Design review of a minibinder against rice HCF164

The target is the thioredoxin domain of chloroplastic thioredoxin-like protein HCF164 from Oryza sativa subsp. japonica.

Target sequence: SSASQDAGNPTFPNKDLSRRIALASTIGAVGLFAYQRLDFGGVSLKDLAANATPYEEALSNGKPTVVEFYADWCEVCRELAPDVYKVEQQYKDRVNFVMLNVDNTKWEQELDEFGVEGIPHFAFLDKEGNEEGNVVGRLPKQYFLDNVVALAS

Starting binder sequence: QRYDAFIYFRDRGGEPLPPVPIDEENPTPEQRELLEKYMAYLRDPDRDPELYREIAALSRRLYAEYKAAQ

Folding the sequences together gives this model.
Amino acid sequence: SSASQDAGNPTFPNKDLSRRIALASTIGAVGLFAYQRLDFGGVSLKDLAANATPYEEALSNGKPTVVEFYADWCEVCRELAPDVYKVEQQYKDRVNFVMLNVDNTKWEQELDEFGVEGIPHFAFLDKEGNEEGNVVGRLPKQYFLDNVVALAS
Amino acid sequence: QRYDAFIYFRDRGGEPLPPVPIDEENPTPEQRELLEKYMAYLRDPDRDPELYREIAALSRRLYAEYKAAQ
Repeated sequence: SSASQDAGNPTFPNKDLSRRIALASTIGAVGLFAYQRLDFGGVSLKDLAANATPYEEALSNGKPTVVEFYADWCEVCRELAPDVYKVEQQYKDRVNFVMLNVDNTKWEQELDEFGVEGIPHFAFLDKEGNEEGNVVGRLPKQYFLDNVVALAS
Repeated sequence: QRYDAFIYFRDRGGEPLPPVPIDEENPTPEQRELLEKYMAYLRDPDRDPELYREIAALSRRLYAEYKAAQ
């Protein structure tokens, strides 16, 4: 059927290329749109902890690290979990994401060293493990991303 | 009044600066300035002490303004 040749593009030399470009553009746009629209609201603190890099591994693998001090009862921690997960998925090949539960007595020394007095507490460590900065509370999403980007640079 | 966060700046085990309220949806120019200065401070591997003093002064002013508005 030659009806498609009347669609107002009379001089395309290769219809297969036009269809492949249009299909690839559609698939690419749909894929990008779907990723941007992904709802990470089902991500829990347990999901973050399960995907997190163990603390001792993070200190020794040469990558910068974001440490989140949290507790299962922390409402703000639960609220932020989807945003943390989204950034983690984008940067986990360049940045360690570590989750330290403040109710676990194993971490008492770290709580003292980082001066953890409220949660969530985010500590940003360079690739040598030096403390670069700390933020406590319901931090702005863009600010969290900006810190991770700076670490990954 | 509702704020998304109270950010406590603490560097390299030092004493935390007073909490700074941040309005994520509509940050004030000074809230934005504070966050930008903090980012610049973090990017400086030597941690410029003059920039830290600017961050501290701005943090104290913003906290005082917040308390006065309560």

Every structure and effect described here is a computed prediction, and none rests on a binding measurement.

The first step makes two substitutions in the binder, Y8I and M39Y. Y8, in the first strand, rests against target V136, while M39, in the first helix, contacts target Y143 and D146. The pair is predicted to diminish binding, so the starting design remains the parent, the best design so far. The variant has no reliable placement on the target, and the loss cannot be assigned to either substitution.

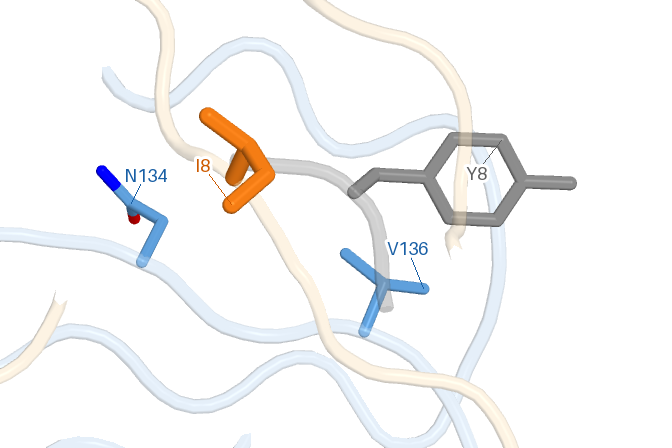
Y8I near target N134 and V136, with the variant overlaid on the parent's pose, the old side chain in gray, the new one in orange and target residues in blue. Dashes in these pictures mark polar contacts in a single prediction; some don't hold up in repeat predictions, and the text doesn't count them.

Step 2 combines R10P with E24R. Binder R10 lies against target N134 and shares a backbone hydrogen bond with it, and the binder's loop residue E24 touches target P140. Predicted binding diminishes, and the modelled complex is uncertain. Proline lacks an amide hydrogen and suits strands poorly, so it may disrupt the backbone pairing, although the charge reversal at position 24 could also contribute.

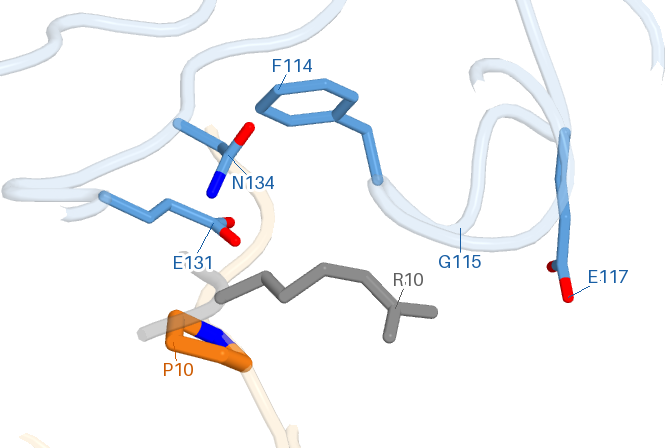
R10P overlaid on the parent's pose, near target F114, E117, E131 and N134.

In step 3, I7F enlarges a strand residue that contacts target V135, and Y38I replaces a helix residue that leans on target Y143. Together they are expected to diminish binding. No dependable arrangement emerges, but both new side chains are hydrophobic, which suggests that hydrophobicity alone is not enough at one or both sites.

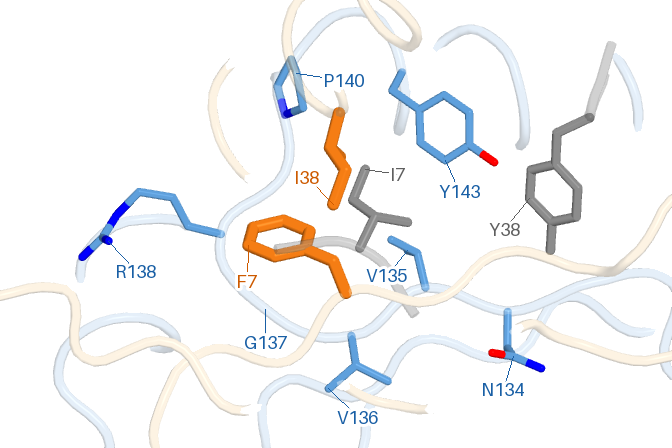
I7F and Y38I with target residues including V135, V136, P140 and Y143.

Step 4 makes I7A alone, shortening the side chain that meets target V135. This is predicted to diminish binding and leaves the binder's position unresolved. Alanine probably cannot cover the nonpolar surface that isoleucine reaches.

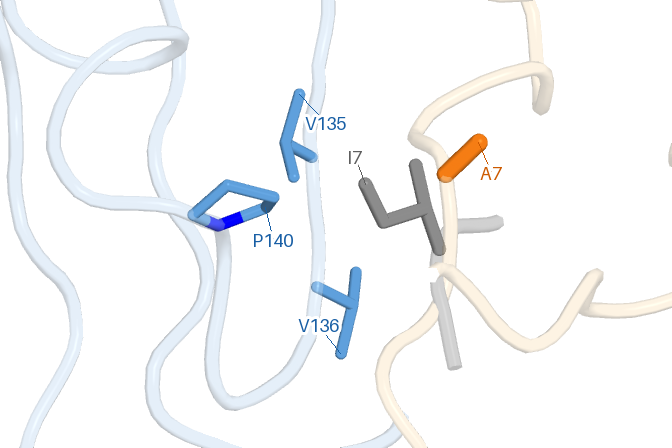
I7A overlaid on the parent's pose, beside target V135, V136 and P140.

Step 5 replaces two binder arginines through R10H and R12D. R10 pairs with the backbone of target N134, and R12, in the following loop, only grazes target E131. Computed binding diminishes, with no trustworthy geometry to inspect. Making this segment more negative may be unfavorable beside the target's acidic E131 and E132.

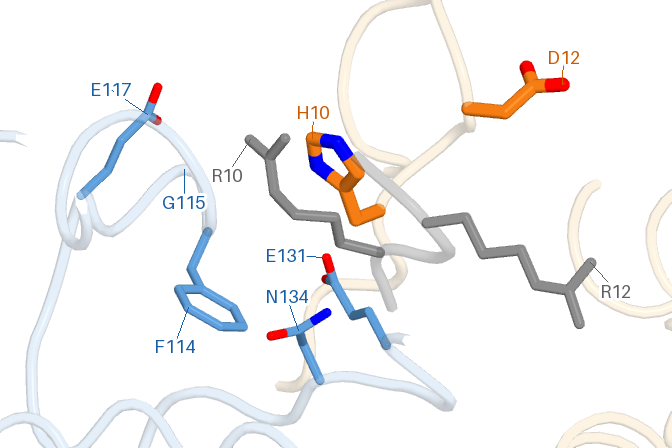
R10H and R12D overlaid on the parent's pose, near target E117, E131 and N134.

Step 6 pairs G13N in that loop with I22Y in the binder's second strand. G13 makes marginal contact with target E131, as I22 does with target P140. The combination is predicted to diminish binding, and the binder cannot be placed with confidence. Such slight original contacts do not explain the result.

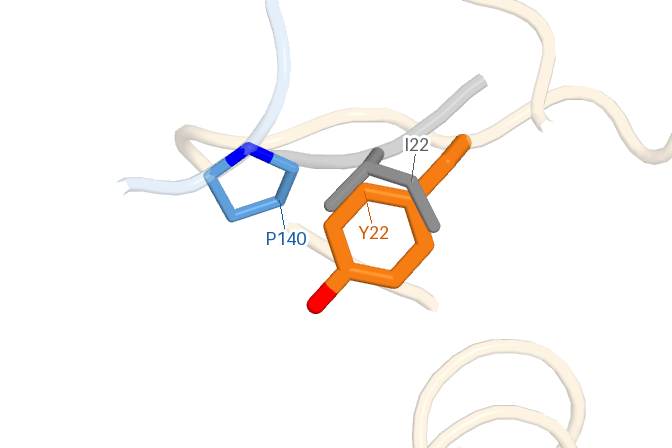
I22Y beside target P140.

Step 7, still on the starting design, makes Y8T, replacing the ring that rests on target V136 with a small polar side chain. It is predicted to boost binding greatly, and this variant becomes the parent. The binder shifts on the target: T8 now forms a backbone hydrogen bond with target N134, and R10 pairs with the backbone of target E132 instead. Binder I7 gains contact with target Y143, while binder R2 comes near the like charge of target R138. A likely reading is that removing the bulky ring lets the strand settle into a better register along the target's strand.

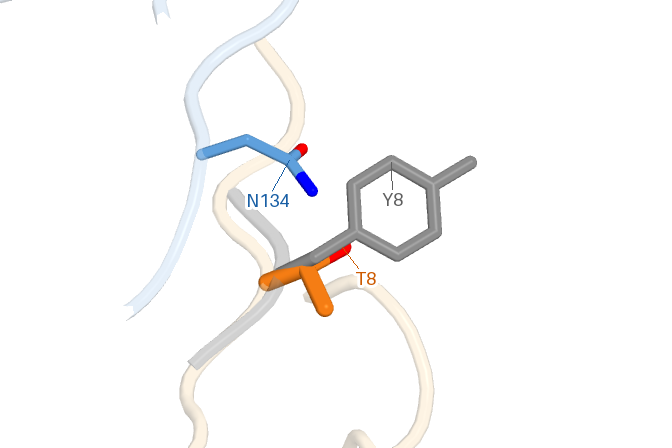
Y8T beside target N134, with the old binder overlaid on the new pose.

Step 8 introduces I22L into this new parent, at a second-strand position that just brushes target P140. Modelled binding diminishes. Leucine makes fuller contact with that proline, but binder F9 loses its contact with target Y143, so the local gain may come at the cost of more useful packing elsewhere.

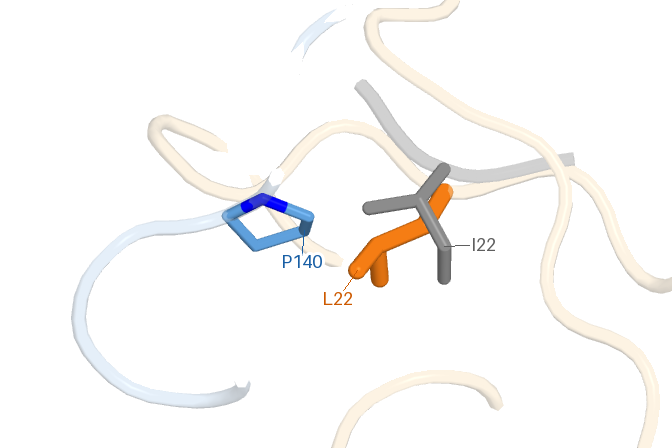
I22L beside target P140.

Step 9 is Y38K. In the parent, this helix tyrosine lies against target Y143 and hydrogen bonds to the backbone of target E132. The substitution is predicted to diminish binding sharply, and no well-defined complex results. A flexible, charged lysine is probably a poor replacement for a broad ring against the target's tyrosine.

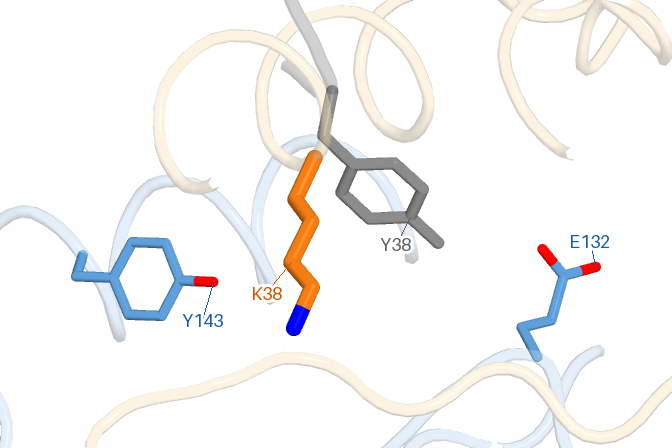
Y38K with target E132 and Y143.

Step 10 combines T8Y with E24D. The first restores tyrosine where the binder pairs with the backbone of target N134, and the second shortens the loop side chain touching target P140. Expected binding diminishes greatly, and the binder's placement becomes unreliable. Undoing step 7 could account for this, so little can be concluded about E24D.

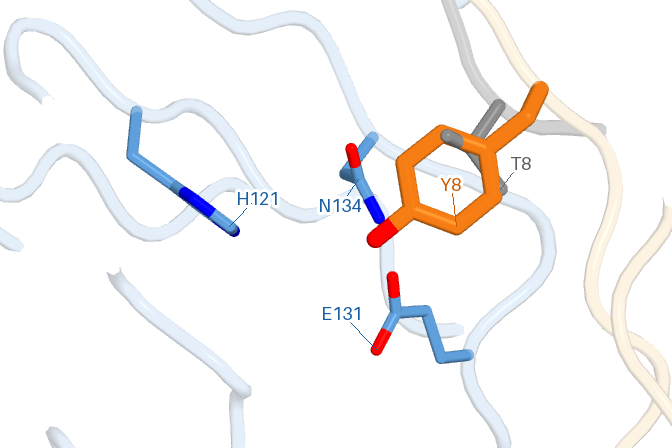
T8Y overlaid on the parent's pose, near target H121, E131 and N134.

Step 11 makes I7F and T8Y together. Binder I7 contacts target V135 and Y143, next to the backbone bond between T8 and target N134. The pair is predicted to diminish binding greatly, with no credible docked structure. Tyrosine at position 8 is again a plausible cause, and the effect of phenylalanine is not isolated.

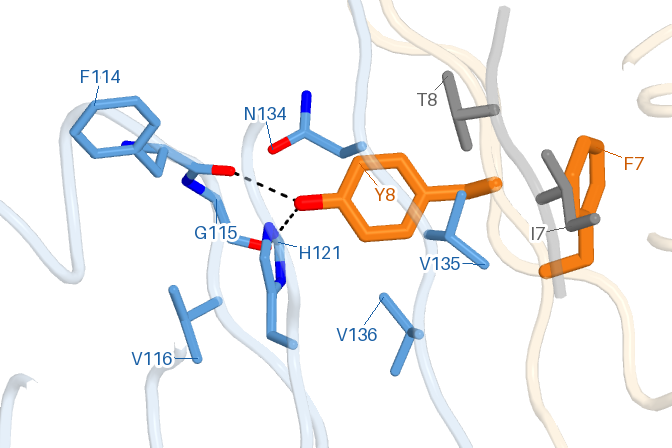
I7F and T8Y among target residues including H121, N134, V135 and V136.

Step 12 makes F6W, at a strand residue whose backbone hydrogen bonds to that of target V136. Predicted binding diminishes steeply, and the binding geometry is left in doubt. The backbone contact does not explain this, since tryptophan could make the same bond. Its larger ring may disturb how the strand sits.

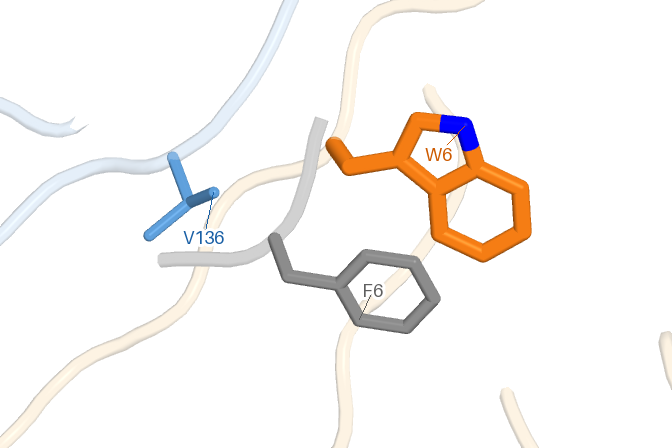
F6W beside target V136.

Step 13 puts two tyrosines into the first strand, A5Y and R10Y. Binder A5 touches target G137 and R138, while R10 contacts target E131 and E132 and pairs with the latter's backbone. The change is predicted to diminish binding. In a shifted pose, Y5 additionally reaches target V135, L139 and P140, and Y10 keeps the backbone bond and adds target G133. Binder T8 and Y38 gain hydrogen bonds to target N134 and N147, respectively, and binder R12 forms a salt bridge with target E132. However, packing is lost between binder D4 and target R138 and between binder F9 and target Y143. The many added contacts do not explain the outcome, though the rings may push the strand into a less favorable fit.

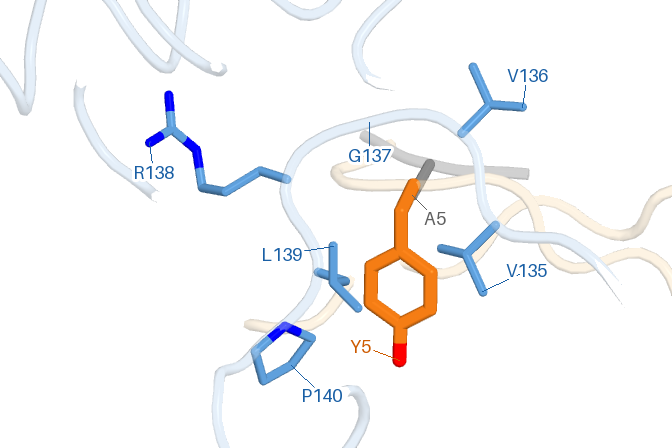
A5Y with target V135 through P140, the old binder overlaid on the new pose.

Step 14 applies D4N and T8S to the Y8T parent. Binder D4 rests against target R138 and pairs with its backbone, and T8 pairs with the backbone of target N134. The substitutions are predicted to boost binding, and both carry forward into the new parent. N4 preserves the contacts of D4, while S8 keeps its backbone bond and adds another hydrogen bond to target N134. On the binder's helix, M39 gains target Q142, and L42 gains target Y143 and D146. Binder R2 is no longer close to target R138, though binder A5 and F9 lose contact with target G137 and Y143, respectively. The added hydrogen bond, closer helix packing and reduced repulsion may all help, but neither substitution can be credited alone.

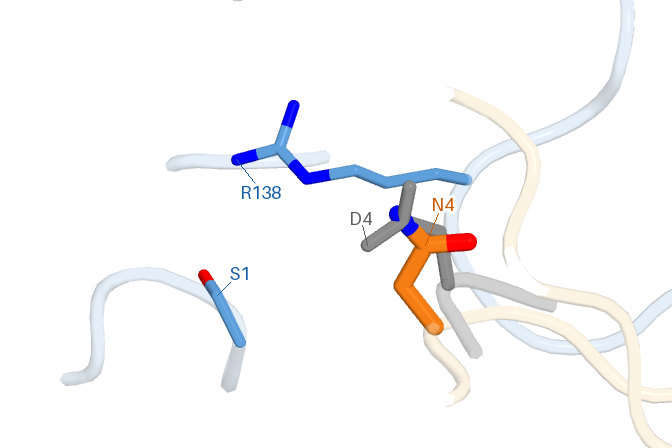
D4N with target S1 and R138.

Step 15 makes L35M, at a helix position that now only skims target P140. Computed binding diminishes. Methionine reaches target Y143, and elsewhere binder R10 gains a salt bridge with target E131, Y38 a hydrogen bond to the backbone of target E132, and M39 a contact with target N147. Yet the helix contacts that M39 and L42 acquired in step 14 disappear, which suggests that they are worth more than their replacements.

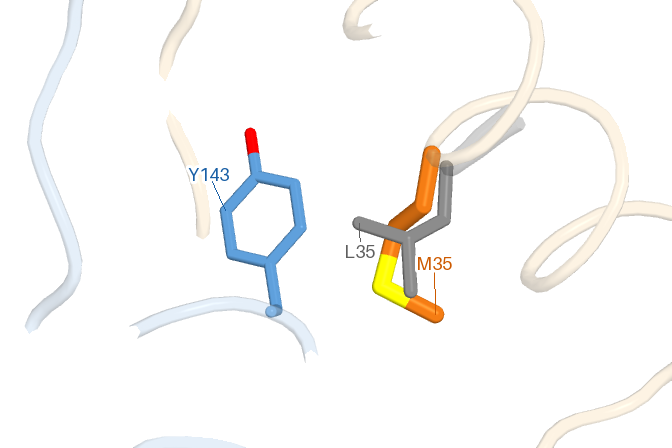
L35M beside target Y143, with the old binder overlaid on the new pose.

Step 16 is F6Q, at the strand position paired with the backbone of target V136. It is expected to diminish binding greatly and yields no convincing complex. With both a larger aromatic and a flexible polar residue faring poorly, phenylalanine may have the size and character needed to support this strand, although its target contact does not show why.

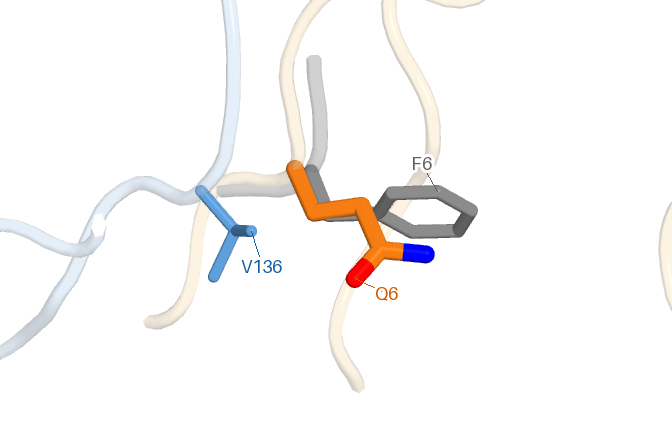
F6Q overlaid on the parent's pose, beside target V136.

Step 17 makes Y38S, removing the helix ring that lies against target Y143. Predicted binding diminishes sharply, and the binder has no settled position. Serine retains a hydroxyl but lacks tyrosine's reach and surface. Taken with Y38K, this points to the ring as an important feature.

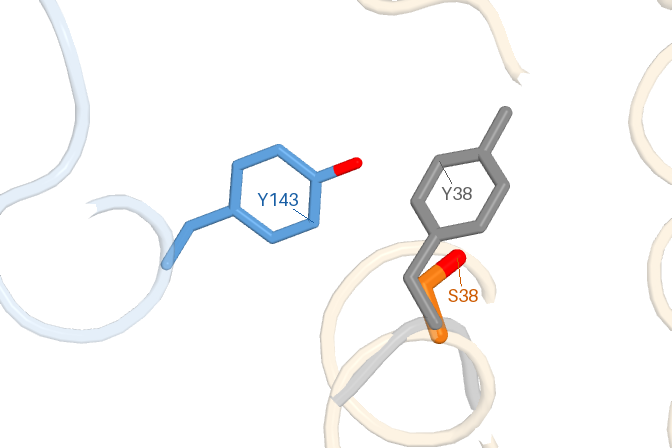
Y38S overlaid on the parent's pose, beside target Y143.

The best design overall comes from step 14 and differs from the start by D4N and Y8S. Its interface is modelled with confidence, and it is predicted to bind far better than the starting design.

Final binder sequence: QRYNAFISFRDRGGEPLPPVPIDEENPTPEQRELLEKYMAYLRDPDRDPELYREIAALSRRLYAEYKAAQ

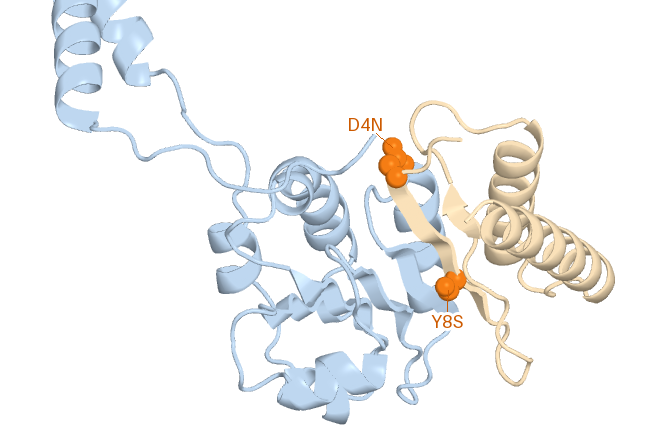
The whole final complex, with the target in pale blue, the binder in pale orange and the side chains that differ from the start as orange spheres.

The predictions favor a binder that lays a strand along the target's E132 to R138 segment, with binder positions 4, 6, 8 and 10 pairing through their backbones with target R138, V136, N134 and E132, respectively. The clearest preference is for a small hydroxyl side chain at position 8, either threonine or, in the best design, serine accompanied by asparagine at position 4. Phenylalanine is favored at position 6, as is isoleucine at position 7, where it meets target V135 and Y143. At the edges, binder R12 forms a salt bridge with target D126, and binder E24 touches target P140.

The predictions also favor a helix face gathered around target Y143, with tyrosine at binder position 38 and the nonpolar M39 and L42 alongside it, while binder R43 forms a salt bridge with target D146. They argue against tyrosine at position 8, tryptophan or glutamine at 6, alanine at 7 and loss of the ring at 38. Replacing R10 is disfavored too, though only in combination with other substitutions. Extra contacts at positions 5, 22 and 35 come with no predicted benefit in these variants, so preserving the strand pairing and helix packing appears to matter more than enlarging the interface.